User: The target is a lysozyme inhibitor LprI N-terminal domain-containing protein from Pseudoalteromonadaceae. Where does this antibody Fv sit on it?

Target: MIKNNSLTLLCALILLFTENALSMDDCILDDKATTNEAKKYIQCLDRNIANLKRTQKTWINKLNLDLEKIQEDTGNTQLLPIFTRSLTSHTRFLEDSCRWRYLQKMPNATQAAIVYKRCEILLLDQYIATLKQPL

Starting Fv: VH: QVQLVQSGAEVKKPGSSVKVSCKASGGEFFLYVFHWVRQAPGQGLEWMGEINALYDTADYNQRFKGRVTITADESTSTAYMELSSLRSEDTAVYYCARPGGFDFFRELRIWGQGTLVTVSS VL: DIVMTQTPLSLSVTPGQPASISCRSSQSLDVYYGPGNLHWYLQKPGQSPQLLIYEISERASGVPDRFSGSGSGTDFTLKISRVEAEDVGVYYCMQHLDGTMTFGQGTKLEIK

A model of the two together, with the target as the first chain:
């Protein structure tokens, strides 16, 4: 039997995880940044990307369960395959969209990495917004 | 222009250790994940592990569990692989390699020249 | 560990003729998101490996268009439409699903 204290603590921990997963850092880089400042900026972008990927995973998992039930209730067997394909298509679009921006900055490898990661953040954020739309 | 230059050939006795270096040039060292791959005579390629230079974090092939240590030194742009408790079957050419870009890129595009390590009594 | 099995392990080919190398993984390499997790390398005699095909079907810079890669799931193929003398060496496929890397055994290509 789980006591009320244990359930309350579990709920608080869940809320803390969700708030941390939604938290985005303000990443700032000056025009004349040193190599070390660029390194720290890239690490900041990576934290934001990791948070967005965690959020994306959570919403994909939720939608898989909800859409599986709808598919069972309605017999619409194309529902899950099309949803799965949308994720694959978005991932390919993200990679291609950000890769040409990366290449356009080469041979400046540091700037190339920065523009790729900023592009990645933008496209992840946009896809998550579509996942959050009510069914 | 991008190069990975490895340390020279080594001859070692069983039970000893070897540390192979891999100096990177022509790019920002911290951007990349550096990999170690070995090839025994007449055999194929075997991945040993990697180090993420940005975070100084290594991951290893479980087959080398406890015998391999991979490190990086940003100040010298050099990655290292140390293999301990050497056996005769560890005789191989050891390669370092890195992808063409940062952590998204996983294809091993840039390879070092290889370091022959011979383990014999 | 994901096992990569190449066939054949050895090829002897007359110049100008086609060659085909198969690579099979012990589990599917398909992912919902991300590029293909299968790459091909060529190791010419006495040299380090060099990237040939990445992400299943993309040719590395400087690789002639007579090389092509294809496949999905567990089955992947490297094709050379017309073998030339400089193609001699050992061909390896490699996967990196979930942070591990595994190479196939290699396919040695020789000129007949």
């Amino acid at each position: 039997m789980i006591k009320n204290n244990s359930l309350t603590l579990l709920c608080a921990l869940i809320l803390l995880f969700t708030e941390n997963a939604l938290s985005m850092d303000d990443c700032i880089l000056d025009d004349k940044a040193t190599t070390n400042e660029a390194k720290k900026y890239i690490q900041c972008l990576d934290r934001n990307i990791a948070n967005l990927k965690r959020t994306q995973k959570t919403w994909i998992n939720k939608l898989n369960l909800d859409l599986e039930k709808i598919q069972e209730d309605t017999g619409n067997t194309q529902l899950l395959p099309i949803f799965t394909r949308s994720l694959t298509s978005h991932t390919r679009f993200l990679e291609d969209s950000c890769r040409w921006r990366y290449l356009q900055k080469m041979p400046n490898a540091t700037q190339a990495a920065i523009v790729y990661k900023r592009c990645e953040i933008l496209l992840l954020d946009q896809y998550i917004a579509t996942l959050k739309q009510p069914l | 222009q991008v190069q990975l230059v490895q340390s020279g050939a080594e001859v070692k006795k069983p039970g000893s250790s070897v540390k192979v270096s891999c100096k990177a040039s022509g790019g920002e060292f911290f951007l990349y994940v550096f990999h170690w791959v070995r090839q025994a005579p007449g055999q194929g390629l075997e991945w040993m592990g990697e180090i993420n230079a940005l975070y100084d974090t290594a991951d290893y092939n479980q087959r080398f569990k406890g015998r391999v240590t991979i490190t990086a030194d940003e100040s010298t742009s050099t990655a290292y692989m140390e293999l301990s408790s050497l056996r005769s079957e560890d005789t191989a050419v050891y390669y370092c390699a890195r992808p063409g870009g940062f952590d998204f890129f996983r294809e091993l595009r840039i390879w070092g020249q290889g370091t022959l390590v011979t383990v014999s009594s | 560990d994901i096992v990569m099995t190449q066939t054949p392990l050895s090829l002897s080919v007359t110049p100008g003729q086609p060659a085909s190398i198969s690579c099979r993984s012990s589990q599917s390499l398909d992912v919902y998101y991300g590029p293909g997790n299968l790459h091909w390398y060529l190791q010419k005699p006495g040299q380090s490996p060099q990237l040939l095909i990445y992400e299943i079907s993309e040719r590395a810079s400087g690789v002639p268009d007579r090389f092509s890669g294809s496949g999905s799931g567990t089955d992947f193929t490297l094709k050379i439409s017309r073998v030339e003398a400089e193609d001699v060496g050992v061909y390896y496929c490699m996967q990196h699903l979930d942070g591990t890397m595994t190479f196939g055994q290699g396919t040695k290509l020789e000129i007949k």

Expert: It is modelled against a helical surface that mixes hydrophobic residues, such as Ile42 and Tyr116, with charged ones, such as Asp46 and Arg99. All structures and binding outcomes here are computed, not measured. H: and L: mark the binder's heavy and light chains, unprefixed residues are the target's, and numbering is sequential along each chain.

User: What does the first trial, H:L31W + H:F102Y, do?

Expert: H:Leu31 in CDR-H1 touches Ala109, while H:Phe102 in CDR-H3 lies against Tyr102, Ala113, Tyr116 and Lys117. Predicted affinity falls sharply, and the start remains the working design. No reliable pose emerges. Either larger side chain could crowd the helices.

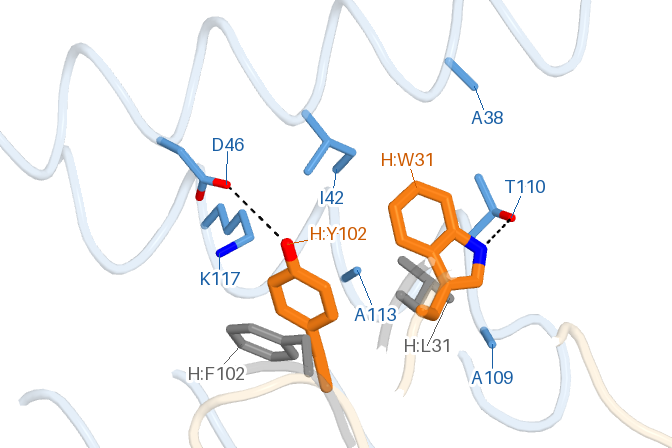
H:L31W + H:F102Y near Ala109, Ala113 and Lys117, with old side chains gray, new ones orange and target residues blue. The close-ups each come from a single predicted structure, whose polar contacts are dashed; the text goes by what most predictions agree on, which may be fewer bonds.

User: And H:F30N?

Expert: H:Phe30 in CDR-H1 rests on Thr35, Lys39 and Ile42. The variant is far less likely to bind, by the model, and cannot be placed confidently. A small polar amide probably cannot replace the ring's hydrophobic packing.

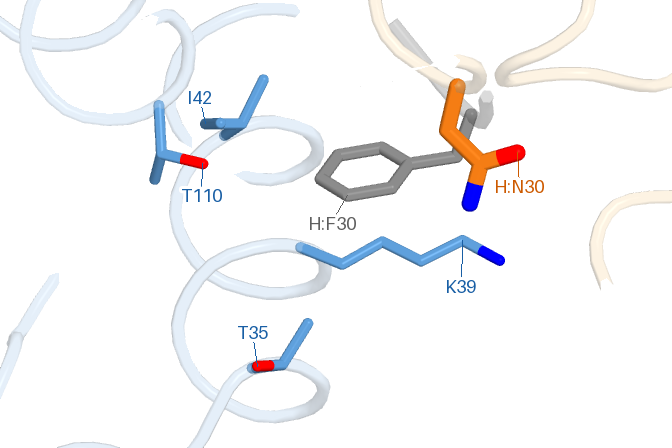
H:F30N beside Thr35, Lys39 and Ile42.

User: What about L:Y33E + L:M101I?

Expert: L:Tyr33 in CDR-L1 contacts Leu87 and Thr91; L:Met101 in CDR-L3 has no stable contact. Predicted affinity rises sharply, and both mutations enter the working design. L:Glu33 only grazes Thr91 and Glu95, and L:Ile101 stays off the target, but the L:Gly34 backbone gains a hydrogen bond to Glu95. The loop may settle better, though neither mutation can be credited alone.

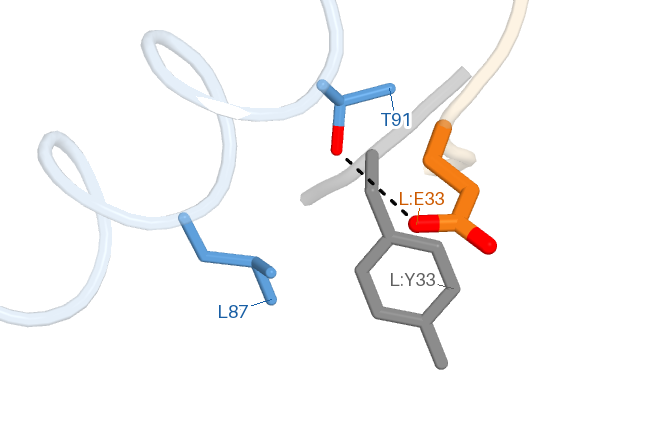
L:Y33E beside Leu87 and Thr91.

User: How does H:Y55F + L:E33R fare?

Expert: H:Tyr55 in CDR-H2 packs against Gln43 and Asp46, hydrogen bonding to the latter; L:Glu33 brushes Thr91 and Glu95. The pair comes out far behind in the prediction, without a dependable pose. Losing the hydroxyl, reversing the charge, or both could be responsible.

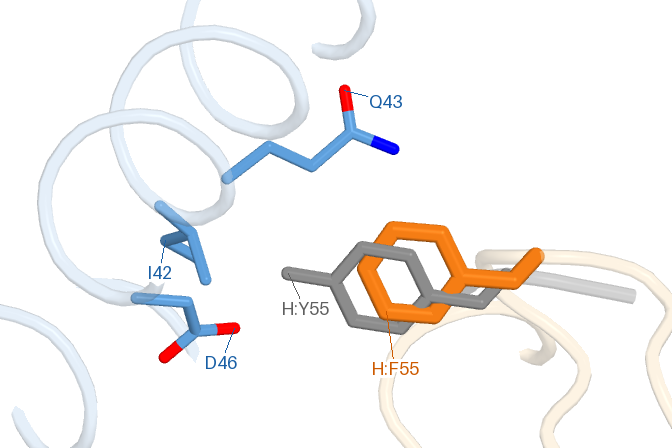
H:Y55F laid onto the earlier pose, near Gln43 and Asp46.

User: What happens with L:G34Y?

Expert: L:Gly34 makes that backbone hydrogen bond to Glu95. The variant is predicted to bind more tightly and becomes the working design. L:Tyr34 holds no steady contact itself, but L:Tyr32 gains Ile60 and L:Pro35 gains Thr91 and Arg92, while H:Phe30 loses Ile42. Replacing flexible glycine may shape the loop so that its neighbours pack better.

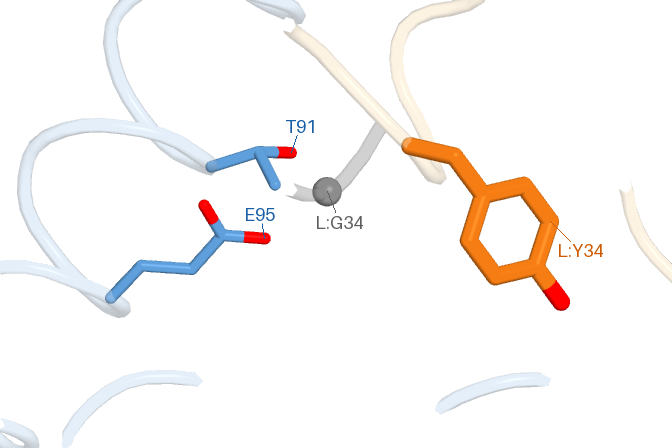
L:G34Y near Thr91 and Glu95.

User: And next door, L:P35D?

Expert: L:Pro35 sits against Thr91 and Arg92. Predicted affinity falls, so proline stays. The aspartate forms a salt bridge with Arg92 and a backbone hydrogen bond to Glu95, but loses Thr91 and brings its negative charge close to Glu95. Repulsion and a looser loop may outweigh the new bonds.

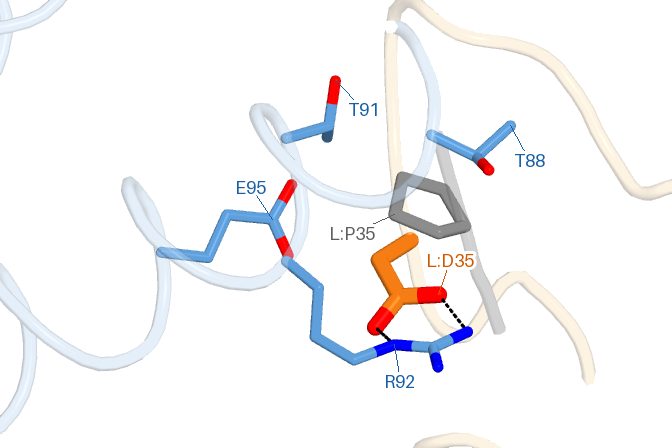
L:P35D among Thr91, Arg92 and Glu95.

User: What of H:A53V + H:R106P + L:E58D?

Expert: These positions, in CDR-H2, CDR-H3 and CDR-L2 respectively, lack lasting target contacts. Predicted affinity is about the same, and none is kept. The new residues make no steady contacts either. H:Asp103 loses both its salt bridge to Lys117 and its unfavorable closeness to Asp46, effects that might cancel.

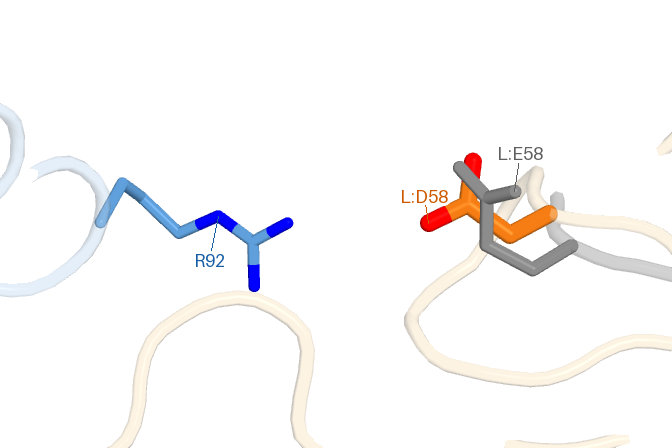
L:E58D near Arg92.

User: Does L:V31S matter?

Expert: L:Val31 in CDR-L1 has no regular partner on the target. The variant comes out level in the prediction and is set aside. Serine just skims Thr88, and H:Asp103 is no longer close to Asp46. This side chain seems peripheral.

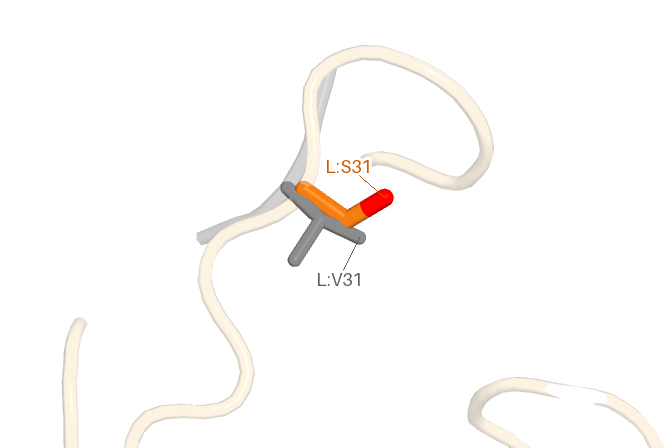
L:V31S, with no target residue close enough to draw.

User: How about H:F30L + H:F104W?

Expert: H:Phe30 touches Thr35 and Lys39; H:Phe104 in CDR-H3 touches Arg99 and Tyr116. This variant is predicted to bind far more weakly. Its pose differs: H:Leu30 moves to Lys53, Arg54 and Lys57, while H:Trp104 contacts Arg99, Tyr102 and Tyr116, hydrogen bonding to the last. The new contacts apparently cannot replace the earlier fit, and either mutation could cause the shift.

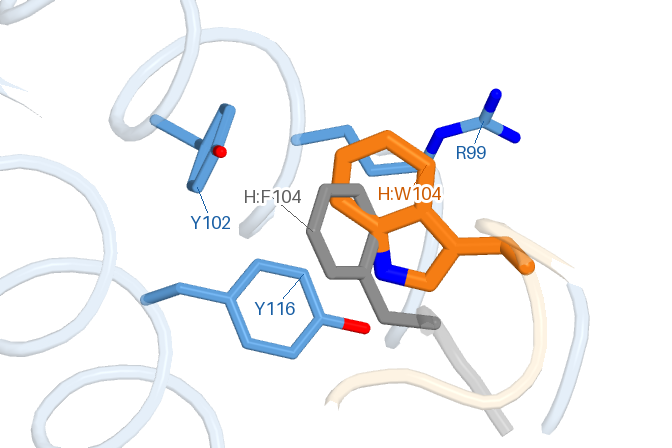
H:F104W near Arg99, Tyr102 and Tyr116, with the old binder laid onto the new pose.

User: And H:G101D + H:F104R?

Expert: H:Gly101 lightly touches Tyr102, and H:Phe104 leans on Arg99 and Tyr116. Predicted affinity holds steady, leaving the working design unchanged. H:Asp101 packs against Tyr102. H:Arg104 keeps Tyr116 and forms salt bridges with Asp46 and Glu120, but lies near Lys53 and Lys117, so repulsion may offset attraction.

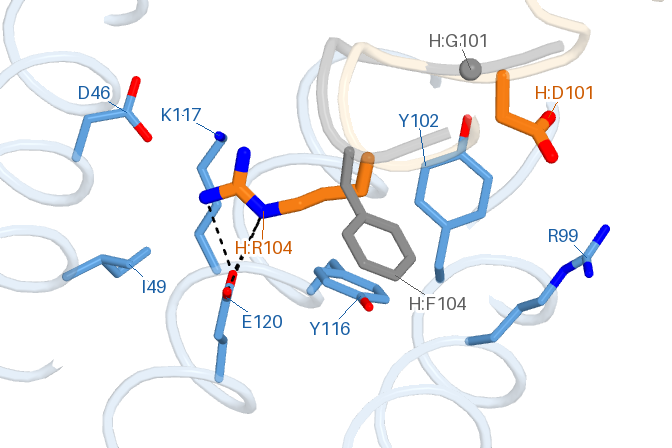
H:G101D + H:F104R with Asp46, Tyr102, Tyr116 and Glu120.

User: What comes of H:F30A + H:Y55W + H:F105W?

Expert: H:Phe30 meets Thr35 and Lys39, H:Tyr55 meets Gln43 and Asp46, and H:Phe105 in CDR-H3 meets Tyr102. By the model, binding is much less likely, and no pose is convincing. Alanine probably sacrifices packing and the tryptophans may not fit, but this trial cannot separate those effects.

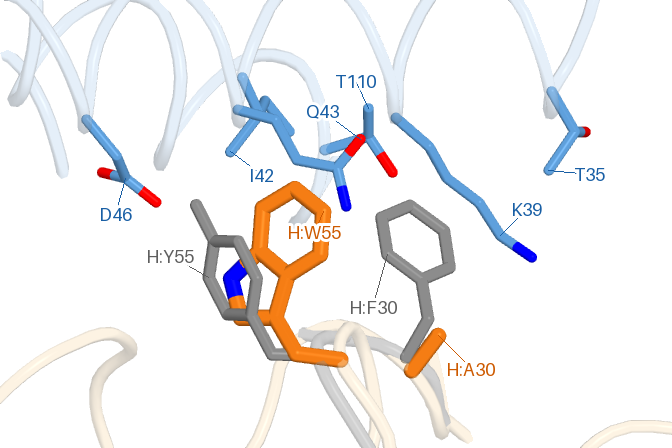
H:F30A + H:Y55W laid onto the earlier pose, near Thr35, Lys39, Gln43 and Asp46.

User: What about H:F105Y + L:Y32F?

Expert: H:Phe105 rests on Tyr102. L:Tyr32 contacts Ile60 and Leu87, with a backbone hydrogen bond to Thr91. The pair comes out behind in the prediction. L:Phe32 keeps those contacts and adds Thr88, and the H:Leu54 backbone gains a hydrogen bond to Gln43, but H:Tyr105 only grazes Tyr102 and Leu103. That reduced packing may be the cost, although neither mutation is isolated.

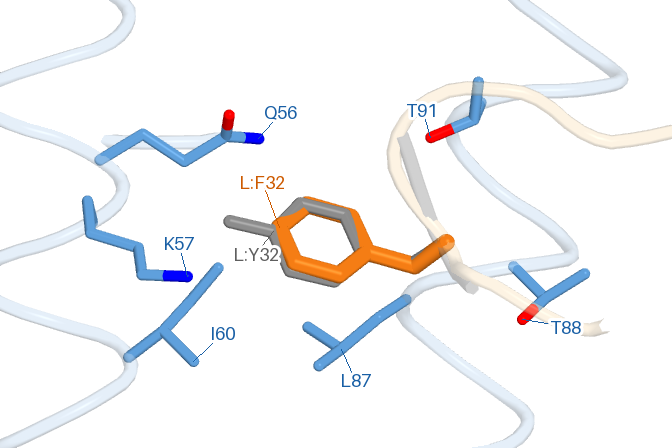
L:Y32F among Ile60, Leu87, Thr88 and Thr91.

User: How does H:F102P + H:R109G + L:V31S do?

Expert: H:Phe102 contacts Tyr102, Ala113, Tyr116 and Lys117; H:Arg109 in CDR-H3 and L:Val31 have no steady partners. Predicted affinity rises, and all three mutations join the working design. H:Pro102 keeps Tyr102 and Ala113, while H:Phe104 gains Ala113 and Lys117 and gives up Arg99. H:Gly109 and L:Ser31 make no stable contact. Since L:V31S alone changes little, the heavy-chain pair may act by reshaping CDR-H3.

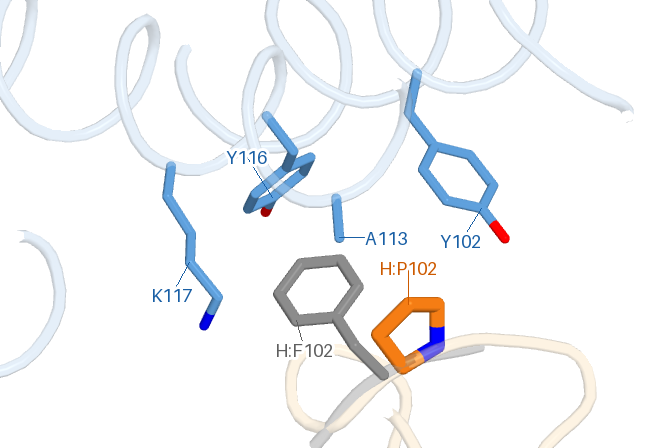
H:F102P beside Tyr102, Ala113, Tyr116 and Lys117.

User: And L:Y54D?

Expert: L:Tyr54, in the framework, only brushes Arg99. The variant is about as likely to bind, by the model, and is not kept. Aspartate brushes Arg99 too, perhaps too loosely for its opposite charge to help.

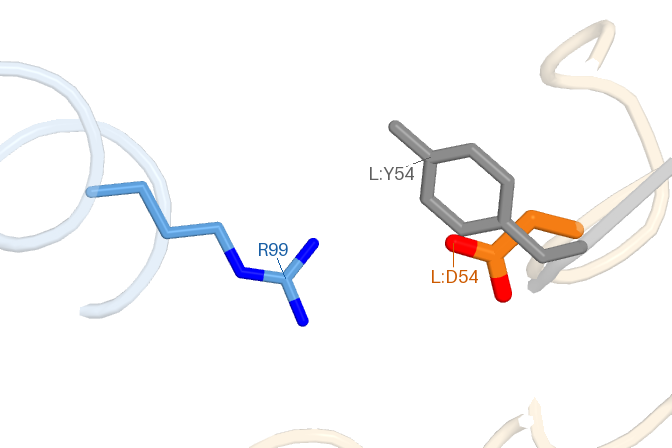
L:Y54D near Arg99.

User: What does H:Y55W do alone?

Expert: H:Tyr55 still lies against Gln43 and hydrogen bonds to Asp46. Predicted affinity falls steeply, with no trustworthy pose, so tyrosine stays. The bulkier indole probably cannot reproduce its fit or the bond from its hydroxyl.

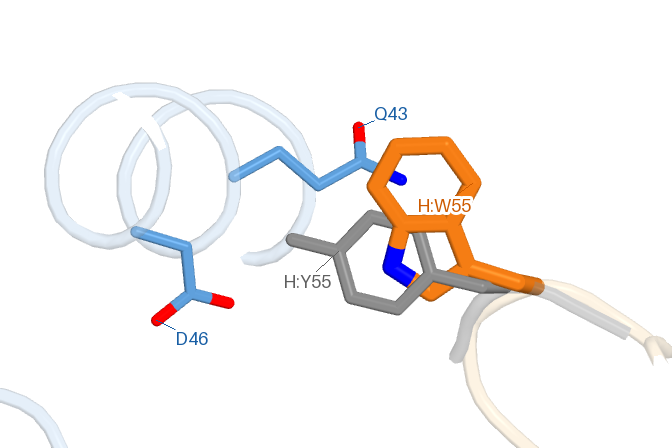
H:Y55W laid onto the earlier pose, beside Gln43 and Asp46.

User: And L:E58D alone?

Expert: L:Glu58 has no persistent target contact. Predicted affinity is essentially unchanged, and glutamate stays. Aspartate has no such contact either, which may explain why shortening the side chain matters little.

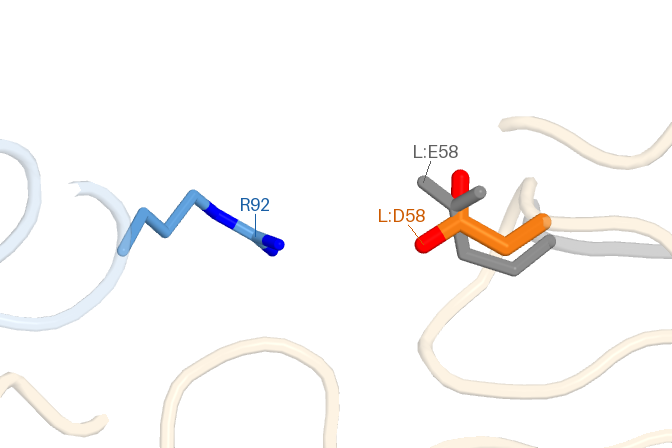
L:E58D near Arg92.

User: Which design is best overall?

Expert: The working design carrying H:F102P + H:R109G + L:V31S + L:Y33E + L:G34Y + L:M101I. It comes out far ahead of the start in the prediction, with a confidently modelled interface.

Final Fv: VH: QVQLVQSGAEVKKPGSSVKVSCKASGGEFFLYVFHWVRQAPGQGLEWMGEINALYDTADYNQRFKGRVTITADESTSTAYMELSSLRSEDTAVYYCARPGGPDFFRELGIWGQGTLVTVSS VL: DIVMTQTPLSLSVTPGQPASISCRSSQSLDSYEYPGNLHWYLQKPGQSPQLLIYEISERASGVPDRFSGSGSGTDFTLKISRVEAEDVGVYYCMQHLDGTITFGQGTKLEIK

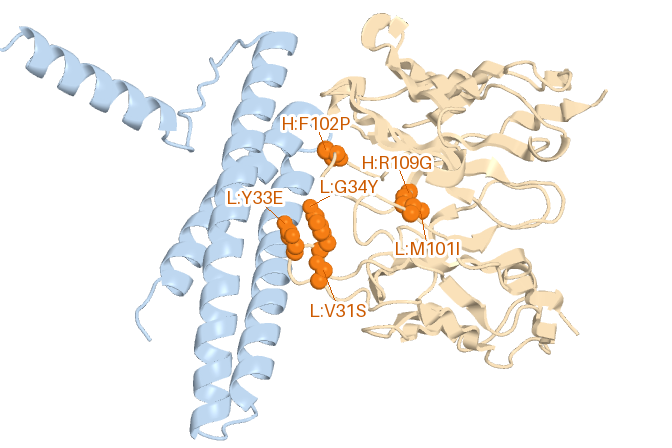
The final complex, with the target pale blue, the binder pale orange and side chains that differ from the start as orange spheres.

User: What does this target want from a binder?

Expert: The predictions most clearly favor a hydrophobic ring, H:Phe30, against Thr35 and Lys39, and H:Tyr55 hydrogen bonding to Asp46. Nearby, H:Leu31 covers Ala109, H:Leu54 covers Lys39 and Gln43, and H:Glu74 pairs with Lys39.

In CDR-H3, the favored combination sets compact H:Pro102 beside H:Phe104 and H:Phe105, together covering Arg99, Tyr102, Ala113, Tyr116 and Lys117. H:Arg104 is tolerated alongside H:Asp101. On the light chain, the predictions favor a loop that presents aromatic L:Tyr32 to Ile60 and Leu87, and L:Pro35 to Thr91 and Arg92, apparently helped by neighbours that scarcely touch the target. L:Glu55 supplies an acidic partner for Arg99.

The predictions argue against a small polar replacement for H:Phe30, tryptophan in place of H:Tyr55, and aspartate in place of L:Pro35. On this surface of mixed charges, new salt bridges bring no predicted gain when they also put like charges together.